Substitutions in a minibinder against pyridoxamine 5'-phosphate oxidase

The target, pyridoxamine 5'-phosphate oxidase from Actinomycetota: MNGSGIDWEAAANHWIDQEVGEARMPEGELIAEIEEFLGRHKICALATAGAGIVRNTTVEYVHAEGAFWIVSEGGLKFRALQANSNVCLVIHDEDTSFDTLAGLQVTGTAEVLEPFGAEYEHACLLRGIPVERLRKLSFVMNIIKVVPTRYDYVNGRLKERGFSARQHVDL

The starting binder, a 69-residue minibinder: GLSESEREDLIYLAKLFIREGFQSADSRQIIAKAYLEINGLDSSLSKEEIVKLYDEDPEKYRKGVREYQ

This is the structural model for those sequences.
């Protein structure tokens, strides 16, 4: 193994190792907390990585029906997504104090929806966009659906309720 | 000229693009064209010409569209 001063295993596993003995929220309660958090935000940073490209893009989302619905005119993130559908979303409160910070990391799988297919039109409904107005564009407006597979939630105020500030749930 | 329906669609799309923060040439054309329609100005200019006008004062176009009722 590499003999450098960096213990890559310990660094990578730090929070996994800490979870032993930490007070977890019951999963139903945690999911409800996260869904409330998602409902009071509109903007995330979407991370995409593929084909030698990494993008971290501020986008608006709607969370509905267990998924995240994102409208996008384009960009290099689409080259990344073509090669790799694994993505990460970060949402956080505007408060920058770490002891009260609430933030959410959403791990998931992205799909660029077939323009004007049934799911694309459903996404327009969820976003409140009349689909016929998008049909009139001289270019295709893209819609990205992200299906979450894991939430990692941090909220320092959880300690006041007897829970670890760091929580996670696999979906 | 644009029909009433076409004008309504253009203004709607321009407002959507402003809210979403879109900045492609296509999006800038839509926003600027909507502004010209709102103010009764010549909106039949080429895409290149309209985008050039937008780029000279982007906030004028975004504000004019955003605030239009």
């Amino acid at each position: 193994m590499n003999g450098s001063g960096i213990d890559w295993e310990a660094a990578a596993n730090h929070w996994i190792d800490q979870e032993v003995g930490e007070a977890r929220m019951p999963e139903g309660e945690l999911i409800a907390e996260i869904e409330e958090f998602l409902g009071r935000h509109k903007i995330c940073a979407l991370a995409t990585a593929g084909a030698g490209i990494v993008r971290n893009t501020t986008v608006e989302y709607v969370h509905a029906e267990g998924a995240f619905w994102i409208v996008s005119e384009g960009g290099l993130k689409f080259r990344a997504l073509q090669a790799n559908s694994n993505v990460c979303l970060v949402i956080h409160d505007e408060d920058t104090s770490f002891d009260t910070l609430a933030g959410l990391q959403v791990t998931g799988t992205a799909e660029v929806l077939e323009p004007f297919g049934a799911e694309y039109e459903h996404a327009c409904l969820l976003r409140g966009i009349p689909v016929e107005r998008l049909r009139k564009l001289s270019f295709v407006m893209n819609i990205i659906k992200v299906v979450p597979t894991r939430y990692d939630y941090v909220n320092g105020r959880l300690k006041e309720r007897g829970f670890s500030a760091r929580q996670h749930v696999d979906l | 000229g644009l029909s009433e329906s076409e004008r309504e669609d253009l203004i709607y799309l321009a407002k959507l693009f402003i809210r979403e923060g879109f900045q492609s040439a296509d999006s800038r054309q839509i926003i600027a064209k909507a502004y010209l329609e709102i103010n009764g100005l010549d909106s039949s200019l080429s895409k290149e010409e309209i985008v050039k006008l937008y780029d000279e004062d982007p906030e004028k176009y975004r504000k004019g569209v955003r605030e239009y009722q």

Every structure and every change in binding described here comes from computation rather than measurement.

Step 1. Taking the starting binder as the baseline, would you keep the E20I variant or drop it?

Result: Either way; predicted binding doesn't shift, and the baseline stays. E20, in the binder's first helix, forms a salt bridge with the target's R127 but also lies near the like-charged target residue E60. Isoleucine gives up both interactions and simply rests against E60. Losing an attraction and a repulsion together may explain the even outcome.

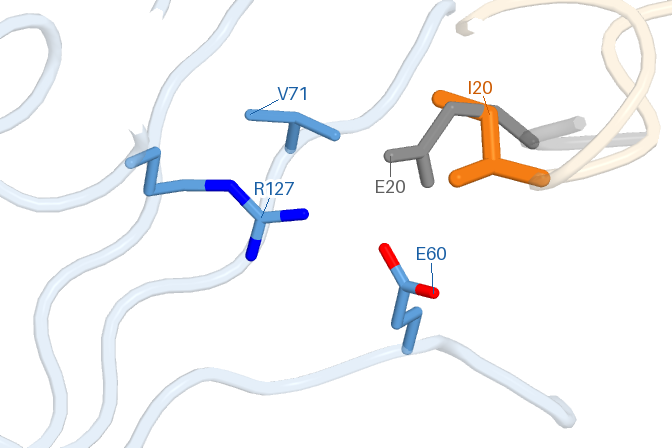
E20I beside target E60, V71 and R127, with the old side chain in gray, the new one in orange and the target's residues in blue. The close-ups each come from a single predicted structure, whose polar contacts are dashed; some don't hold up in repeat predictions, and the text doesn't count them.

Step 2. Would Y12L/L16K/S24A be a step backward for this binder?

Result: Yes, predicted binding worsens sharply. In the baseline's first helix, Y12 lies against the target's P130 and L16 against its I129, while the backbone of binder loop residue S24 hydrogen-bonds to target E73. The variant cannot be placed reliably, so its contacts are unknown. A charged lysine beside the nonpolar I129 is a plausible liability, but the substitutions cannot be judged separately.

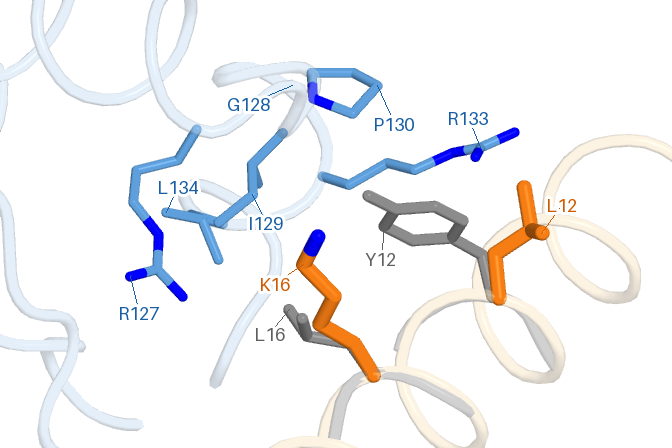
Y12L and L16K near target I129, P130 and R133, overlaid on the baseline's pose.

Step 3. What happens to binding of the target when the binder carries F17L/F22Y/D26I?

Result: Predicted binding deteriorates greatly, and the binder's position becomes uncertain. The binder's F17, in the first helix, normally meets a hydrophobic patch of target L137, F139 and M141. Its F22 reaches from the loop to target V71, S72, E73 and M141, and its D26, in the second helix, touches F139. Altering both phenylalanines may disrupt this shared nonpolar surface.

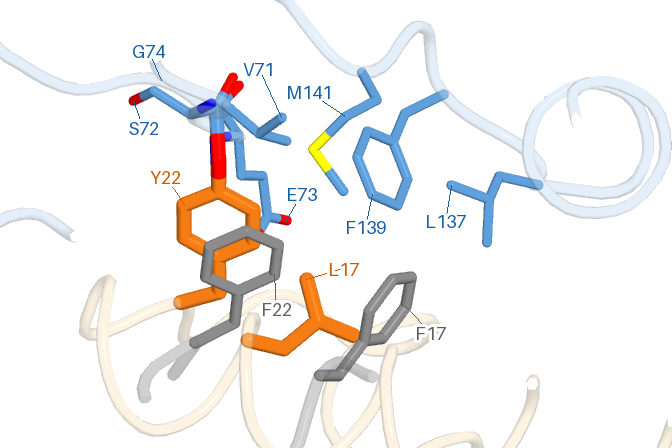
F22Y and F17L with target V71, S72, E73, L137, F139 and M141.

Step 4. What happens to binding in the L13V/F17L/D26F variant?

Result: It is predicted to fall steeply, with no dependable bound arrangement. The binder's L13, in the first helix, ordinarily leans on the target's R133. Valine shortens that side chain, leucine removes the ring at position 17, and phenylalanine adds bulk where D26 met target F139. F17L has now appeared in two heavy losses, which makes it a suspect, though it has had company both times.

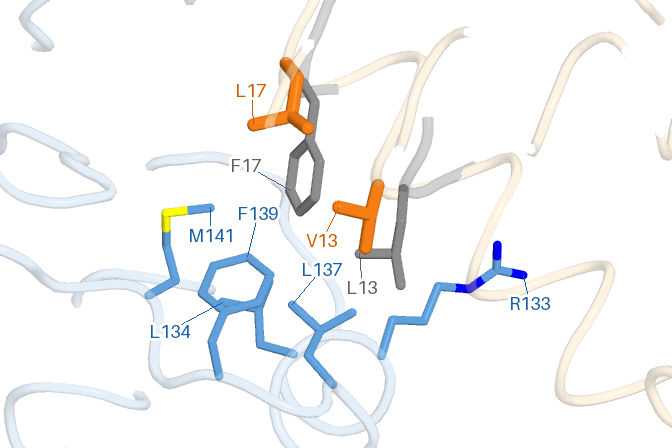
L13V and F17L with target R133, L137, F139 and M141.

Step 5. Is F22L deleterious to binding of the target?

Result: Yes, it is predicted to be deleterious, and the docking becomes unclear. This time the binder's contact with target V71, S72, E73 and M141 is probed by a lone substitution. Leucine is hydrophobic too, but smaller and branched, which suggests that the site needs the breadth and flatness of a phenyl ring.

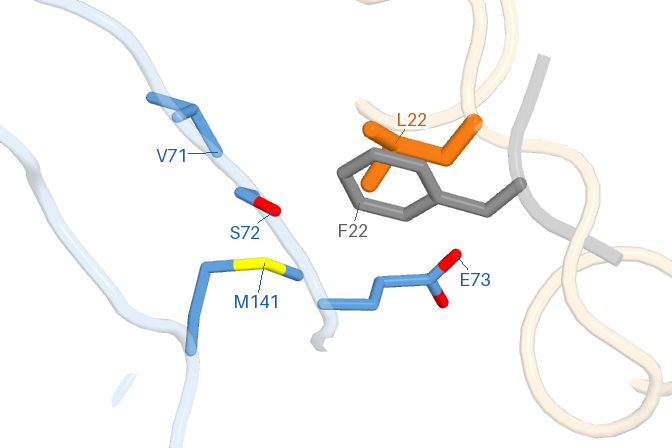
F22L among target V71, S72, E73 and M141.

Step 6. With L13Y, would the binder hold onto the target more firmly?

Result: No, the prediction is about as firmly as before, so the starting binder remains the baseline. Tyrosine keeps leucine's contact with target R133, adds a hydrogen bond to that residue's backbone and extends to target L137. Position 13 evidently has room for a ring, but the contacts do not explain why these additions bring no gain.

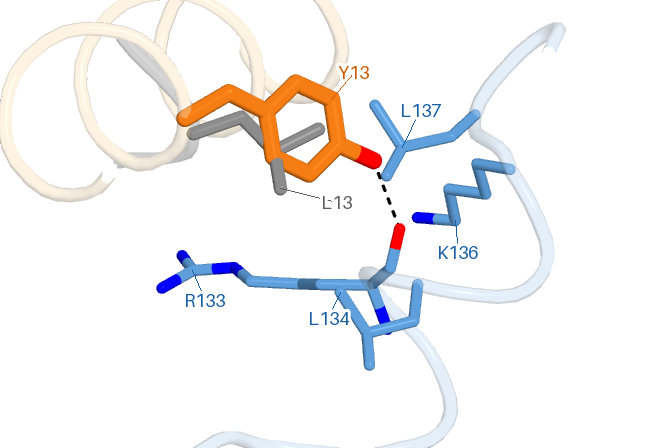
L13Y with target R133, L134, K136 and L137.

Step 7. Would you keep the Y12F/F22L/D26K variant or drop it?

Result: Drop it; predicted binding suffers badly, and no trustworthy complex emerges. F22L was already unfavorable alone. Here the binder also loses the hydroxyl of Y12, the residue beside target P130, and reverses the charge at position 26, beside target F139. Either could account for the deeper loss.

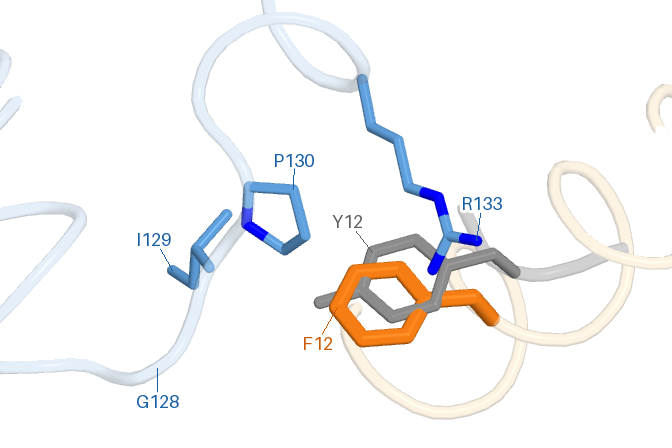
Y12F with target G128, I129, P130 and R133.

Step 8. Would D9L/L13Q/L16M be a step backward for this binder?

Result: Yes, a long way backward in the prediction, which leaves the binding mode unresolved. The binder's D9, in the first helix, touches target R133 and forms a salt bridge with it, a pairing that leucine cannot make. Glutamine puts a polar group where L13 met the same arginine, and methionine offers a more flexible partner to target I129. The damage may be cumulative along this face of the helix.

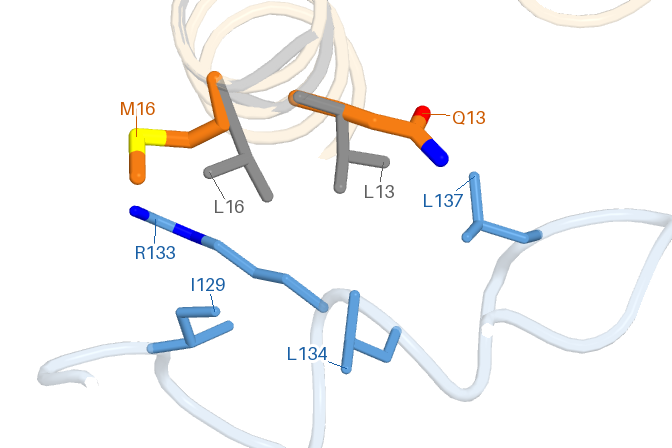
L13Q and L16M near target I129, R133 and L137, overlaid on the baseline's pose.

Step 9. What happens to binding of the target when the binder carries Y12V?

Result: Predicted binding stays level, and the baseline is unchanged. Valine still touches the target's P130, and the binder's L13 picks up a contact with target L134. A small nonpolar side chain seems able to do about as much against the proline as tyrosine does.

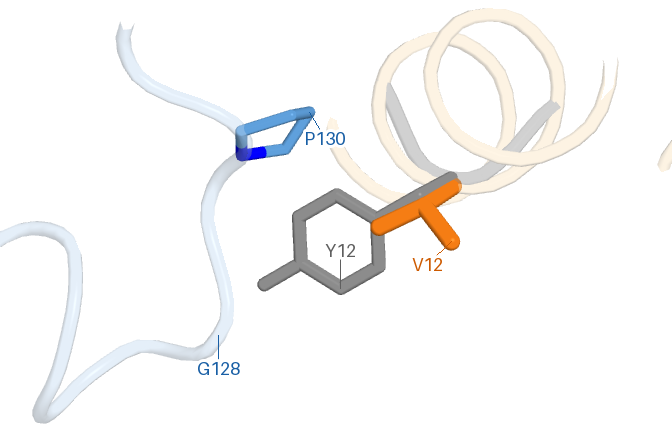
Y12V with target G128 and P130, the earlier binder overlaid on the new pose.

Step 10. What happens to binding in the F22N variant?

Result: It is predicted to drop sharply, and the binder finds no convincing placement. Asparagine is small and polar, so it probably cannot cover target V71 and M141 as the phenyl ring does. The loss exceeds that with leucine, consistent with a site that needs both shape and hydrophobicity.

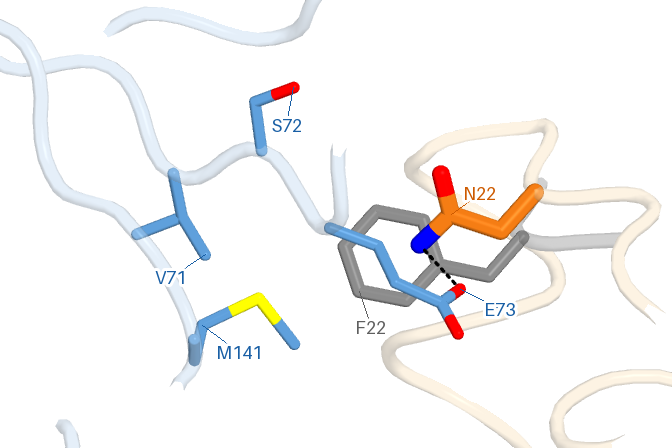
F22N among target V71, S72, E73 and M141.

Step 11. Is Y12W deleterious to binding of the target?

Result: No; it is predicted to be advantageous, and this variant becomes the baseline. Where tyrosine touched only the target's P130, tryptophan spans I129, P130 and R133. Valine and tyrosine performed alike here, so the gain probably comes from the wider reach of the indole ring, which suits both nonpolar side chains and the long arm of an arginine.

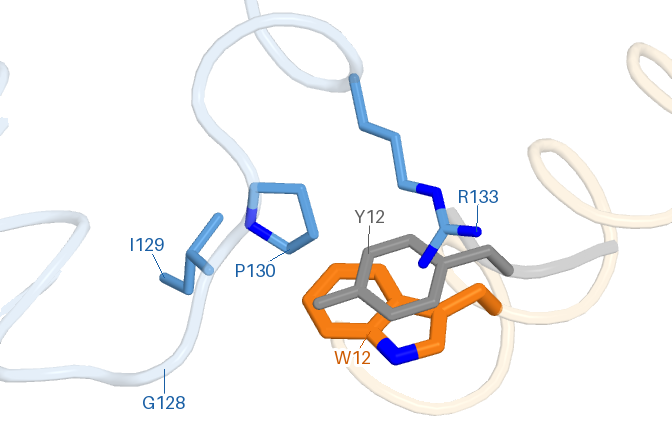
Y12W with target G128, I129, P130 and R133.

Step 12. With F17E/R19Q/E20D added to the W12 baseline, would the binder hold onto the target more firmly?

Result: No, far less firmly according to the prediction, with no settled pose. Glutamate at position 17 would bring a charge to the hydrophobic patch of target L137, F139 and M141. Glutamine cannot keep the salt bridge from the binder's R19, in the first helix, to target E60, and aspartate shortens the binder's reach toward target R127. Burying a charge looks the costliest, but that is an inference.

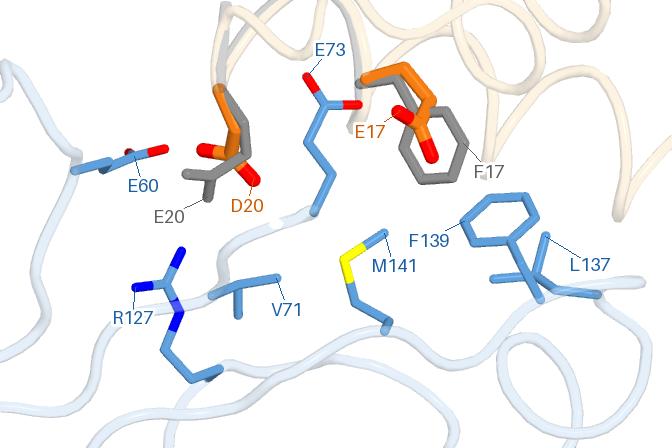
E20D and F17E near target E60, R127, L137, F139 and M141, overlaid on the baseline's pose.

Step 13. Would you keep the R19E/F22L/S24Y variant or drop it?

Result: Drop it; predicted binding suffers severely, and the complex is poorly defined. R19E would turn the attraction to target E60 into a repulsion, while F22L repeats a substitution that did harm alone. The binder's S24 now hydrogen-bonds to target E73 through its side chain as well as its backbone, and the much longer tyrosine is unlikely to reproduce that geometry.

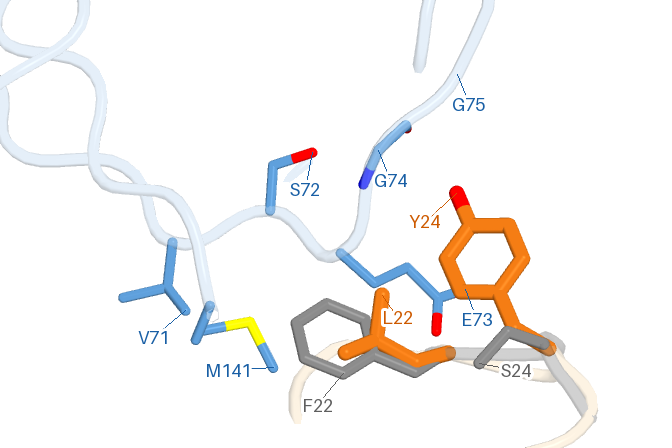
F22L and S24Y near target V71, E73, G74 and M141, overlaid on the baseline's pose.

Step 14. Would D9G/L16E/S24Y be a step backward for this binder?

Result: Yes, predicted binding worsens greatly, and the binder's location is in doubt. In this baseline, D9 forms salt bridges with target R133 and K136; glycine removes that charge and tends to loosen a helix. L16E sets an acid beside the nonpolar target I129, and S24Y again replaces the serine that bonds to target E73. Any of them could contribute.

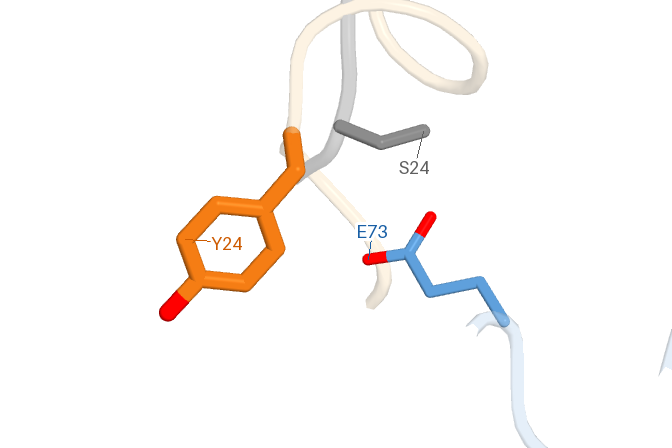
S24Y beside target E73, overlaid on the baseline's pose.

Step 15. What happens to binding of the target when the binder carries F22Y?

Result: Predicted binding deteriorates drastically, leaving no credible pose to inspect. Tyrosine differs from phenylalanine by just a hydroxyl, so the site formed by target V71, S72, E73 and M141 may lack either the room or a hydrogen-bond partner for it. Together with leucine and asparagine, this points to a close fit around an unsubstituted phenyl ring.

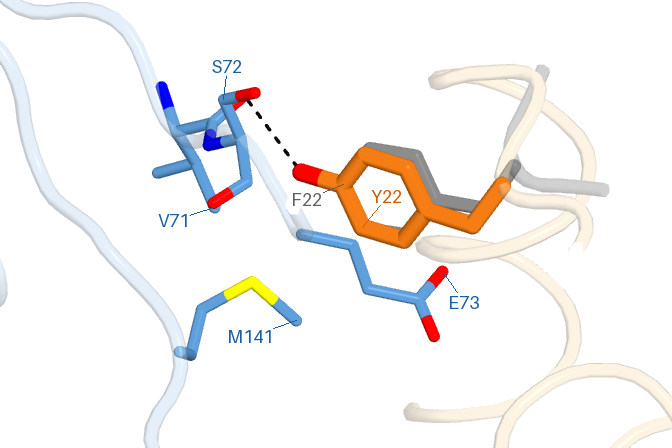
F22Y among target V71, S72, E73 and M141.

Step 16. What happens to binding in the L13W/Q23T/S24K variant?

Result: It is predicted to go up, and the variant becomes the baseline. The binder's W13 keeps the contact with target R133, hydrogen-bonds to its backbone and extends to target K136 and L137. In the binder's loop, T23 and K24 preserve the backbone hydrogen bonds that Q23 and S24 made to target E73. K24 trades serine's side-chain bond for contact with target E73 and G74. Elsewhere, the binder's E20 gains a contact with target V71, and its D9 stops nestling against R133 while keeping the salt bridge. Broader coverage may explain the gain, but W13 cannot be credited alone, especially as tyrosine made similar contacts without benefit.

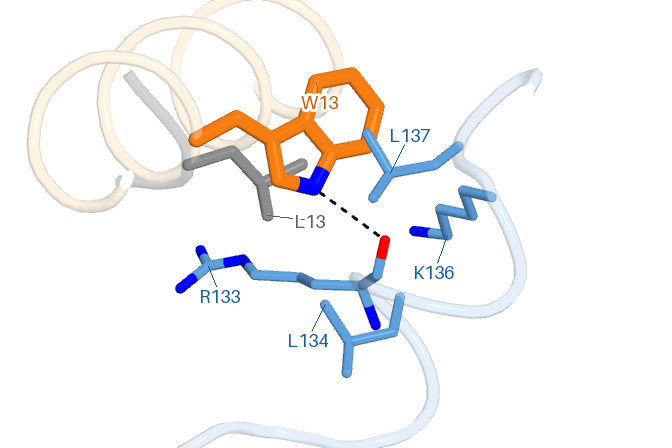
L13W with target R133, L134, K136 and L137.

Step 17. Is I18V/D26N/D57N deleterious to binding of the target?

Result: No; it is predicted to be advantageous, and all three substitutions join the baseline. Binder positions 18, in the first helix, and 57, in a loop, have no consistent contact with the target before or after. N26 touches target F139 as D26 did, and the binder's E20 loses its contact with target V71. A neutral amide may sit more comfortably than an acid beside an aromatic ring, but the contacts do not explain the improvement.

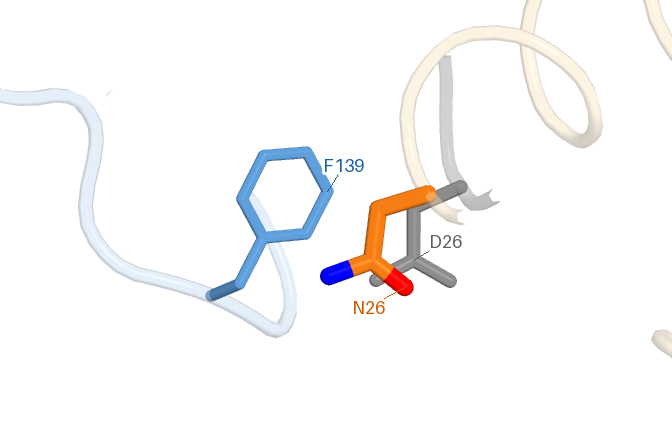
D26N beside target F139.

Step 18. With W12F/W13L/T23Q, would the binder hold onto the target more firmly?

Result: No, the prediction is much less firmly, and the baseline stands. The binder's F12 touches target G128, I129 and P130 but misses R133. Its L13 meets target P130, R133 and L134, giving up K136, L137 and the backbone hydrogen bond, while Q23 keeps its bond to target E73. The binder's D9, L16 and E20 gain contacts with target R133, I129 and V71 respectively, but its F17 loses target L137 and M141. With the smaller side chains, the first helix may sit differently and draw F17 off its hydrophobic patch.

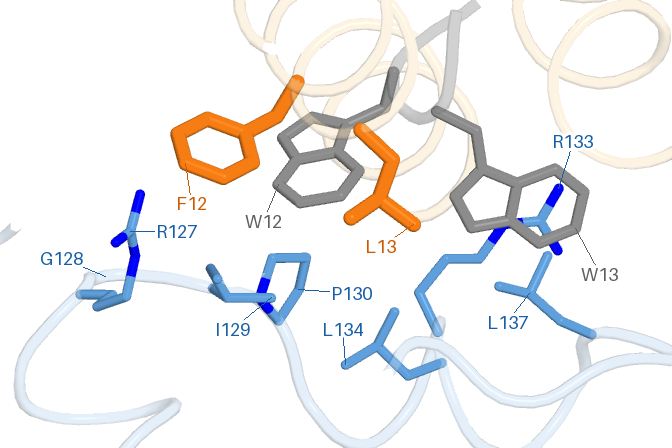
W13L and W12F with target G128, I129, P130, R133, L134 and L137.

The best design is the baseline from step 17, carrying Y12W/L13W/I18V/Q23T/S24K/D26N/D57N. It has a confidently modelled interface and is predicted to bind far better than the starting binder.

Its sequence: GLSESEREDLIWWAKLFVREGFTKANSRQIIAKAYLEINGLDSSLSKEEIVKLYDENPEKYRKGVREYQ

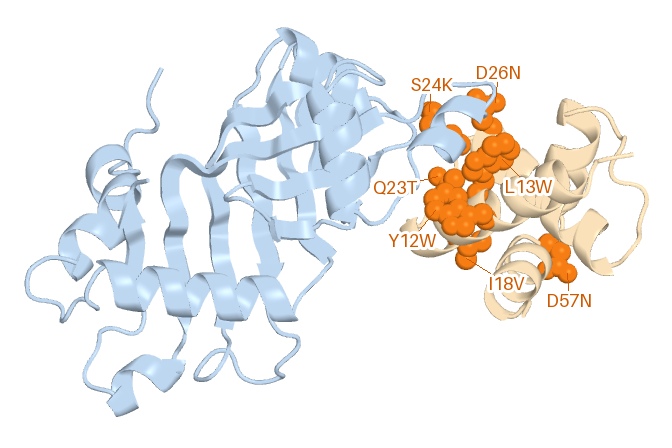
The final complex, with the target in pale blue, the binder in pale orange and the side chains that differ from the start as orange spheres.

For this target, the predictions favor a binder with an aromatic core. Phenylalanine at binder position 22, against target V71, S72, E73 and M141, is the clearest requirement. Phenylalanine at 17 covers target L137, F139 and M141, though it was only ever replaced in combination. Tryptophan at 12 improves predicted binding by itself, apparently by spanning target I129, P130 and R133. Tryptophan at 13, reaching target R133, K136 and L137, is favored as part of a group.

Around that core, the favored design pairs binder D9 with target R133 and K136, binder R19 with target E60, and binder E20 with target R127, although isoleucine serves about as well at 20. Target E73 takes hydrogen bonds from the backbone of binder T23 and K24 and from binder S27, while binder N26 and I30 lie against target F139.

The predictions argue most directly against leucine, asparagine or even tyrosine at binder position 22. On the weaker evidence of combined substitutions, they also discourage a charge at 16 or 17, removing the charge at 9 or 19, tyrosine at 24, and shrinking both tryptophans together.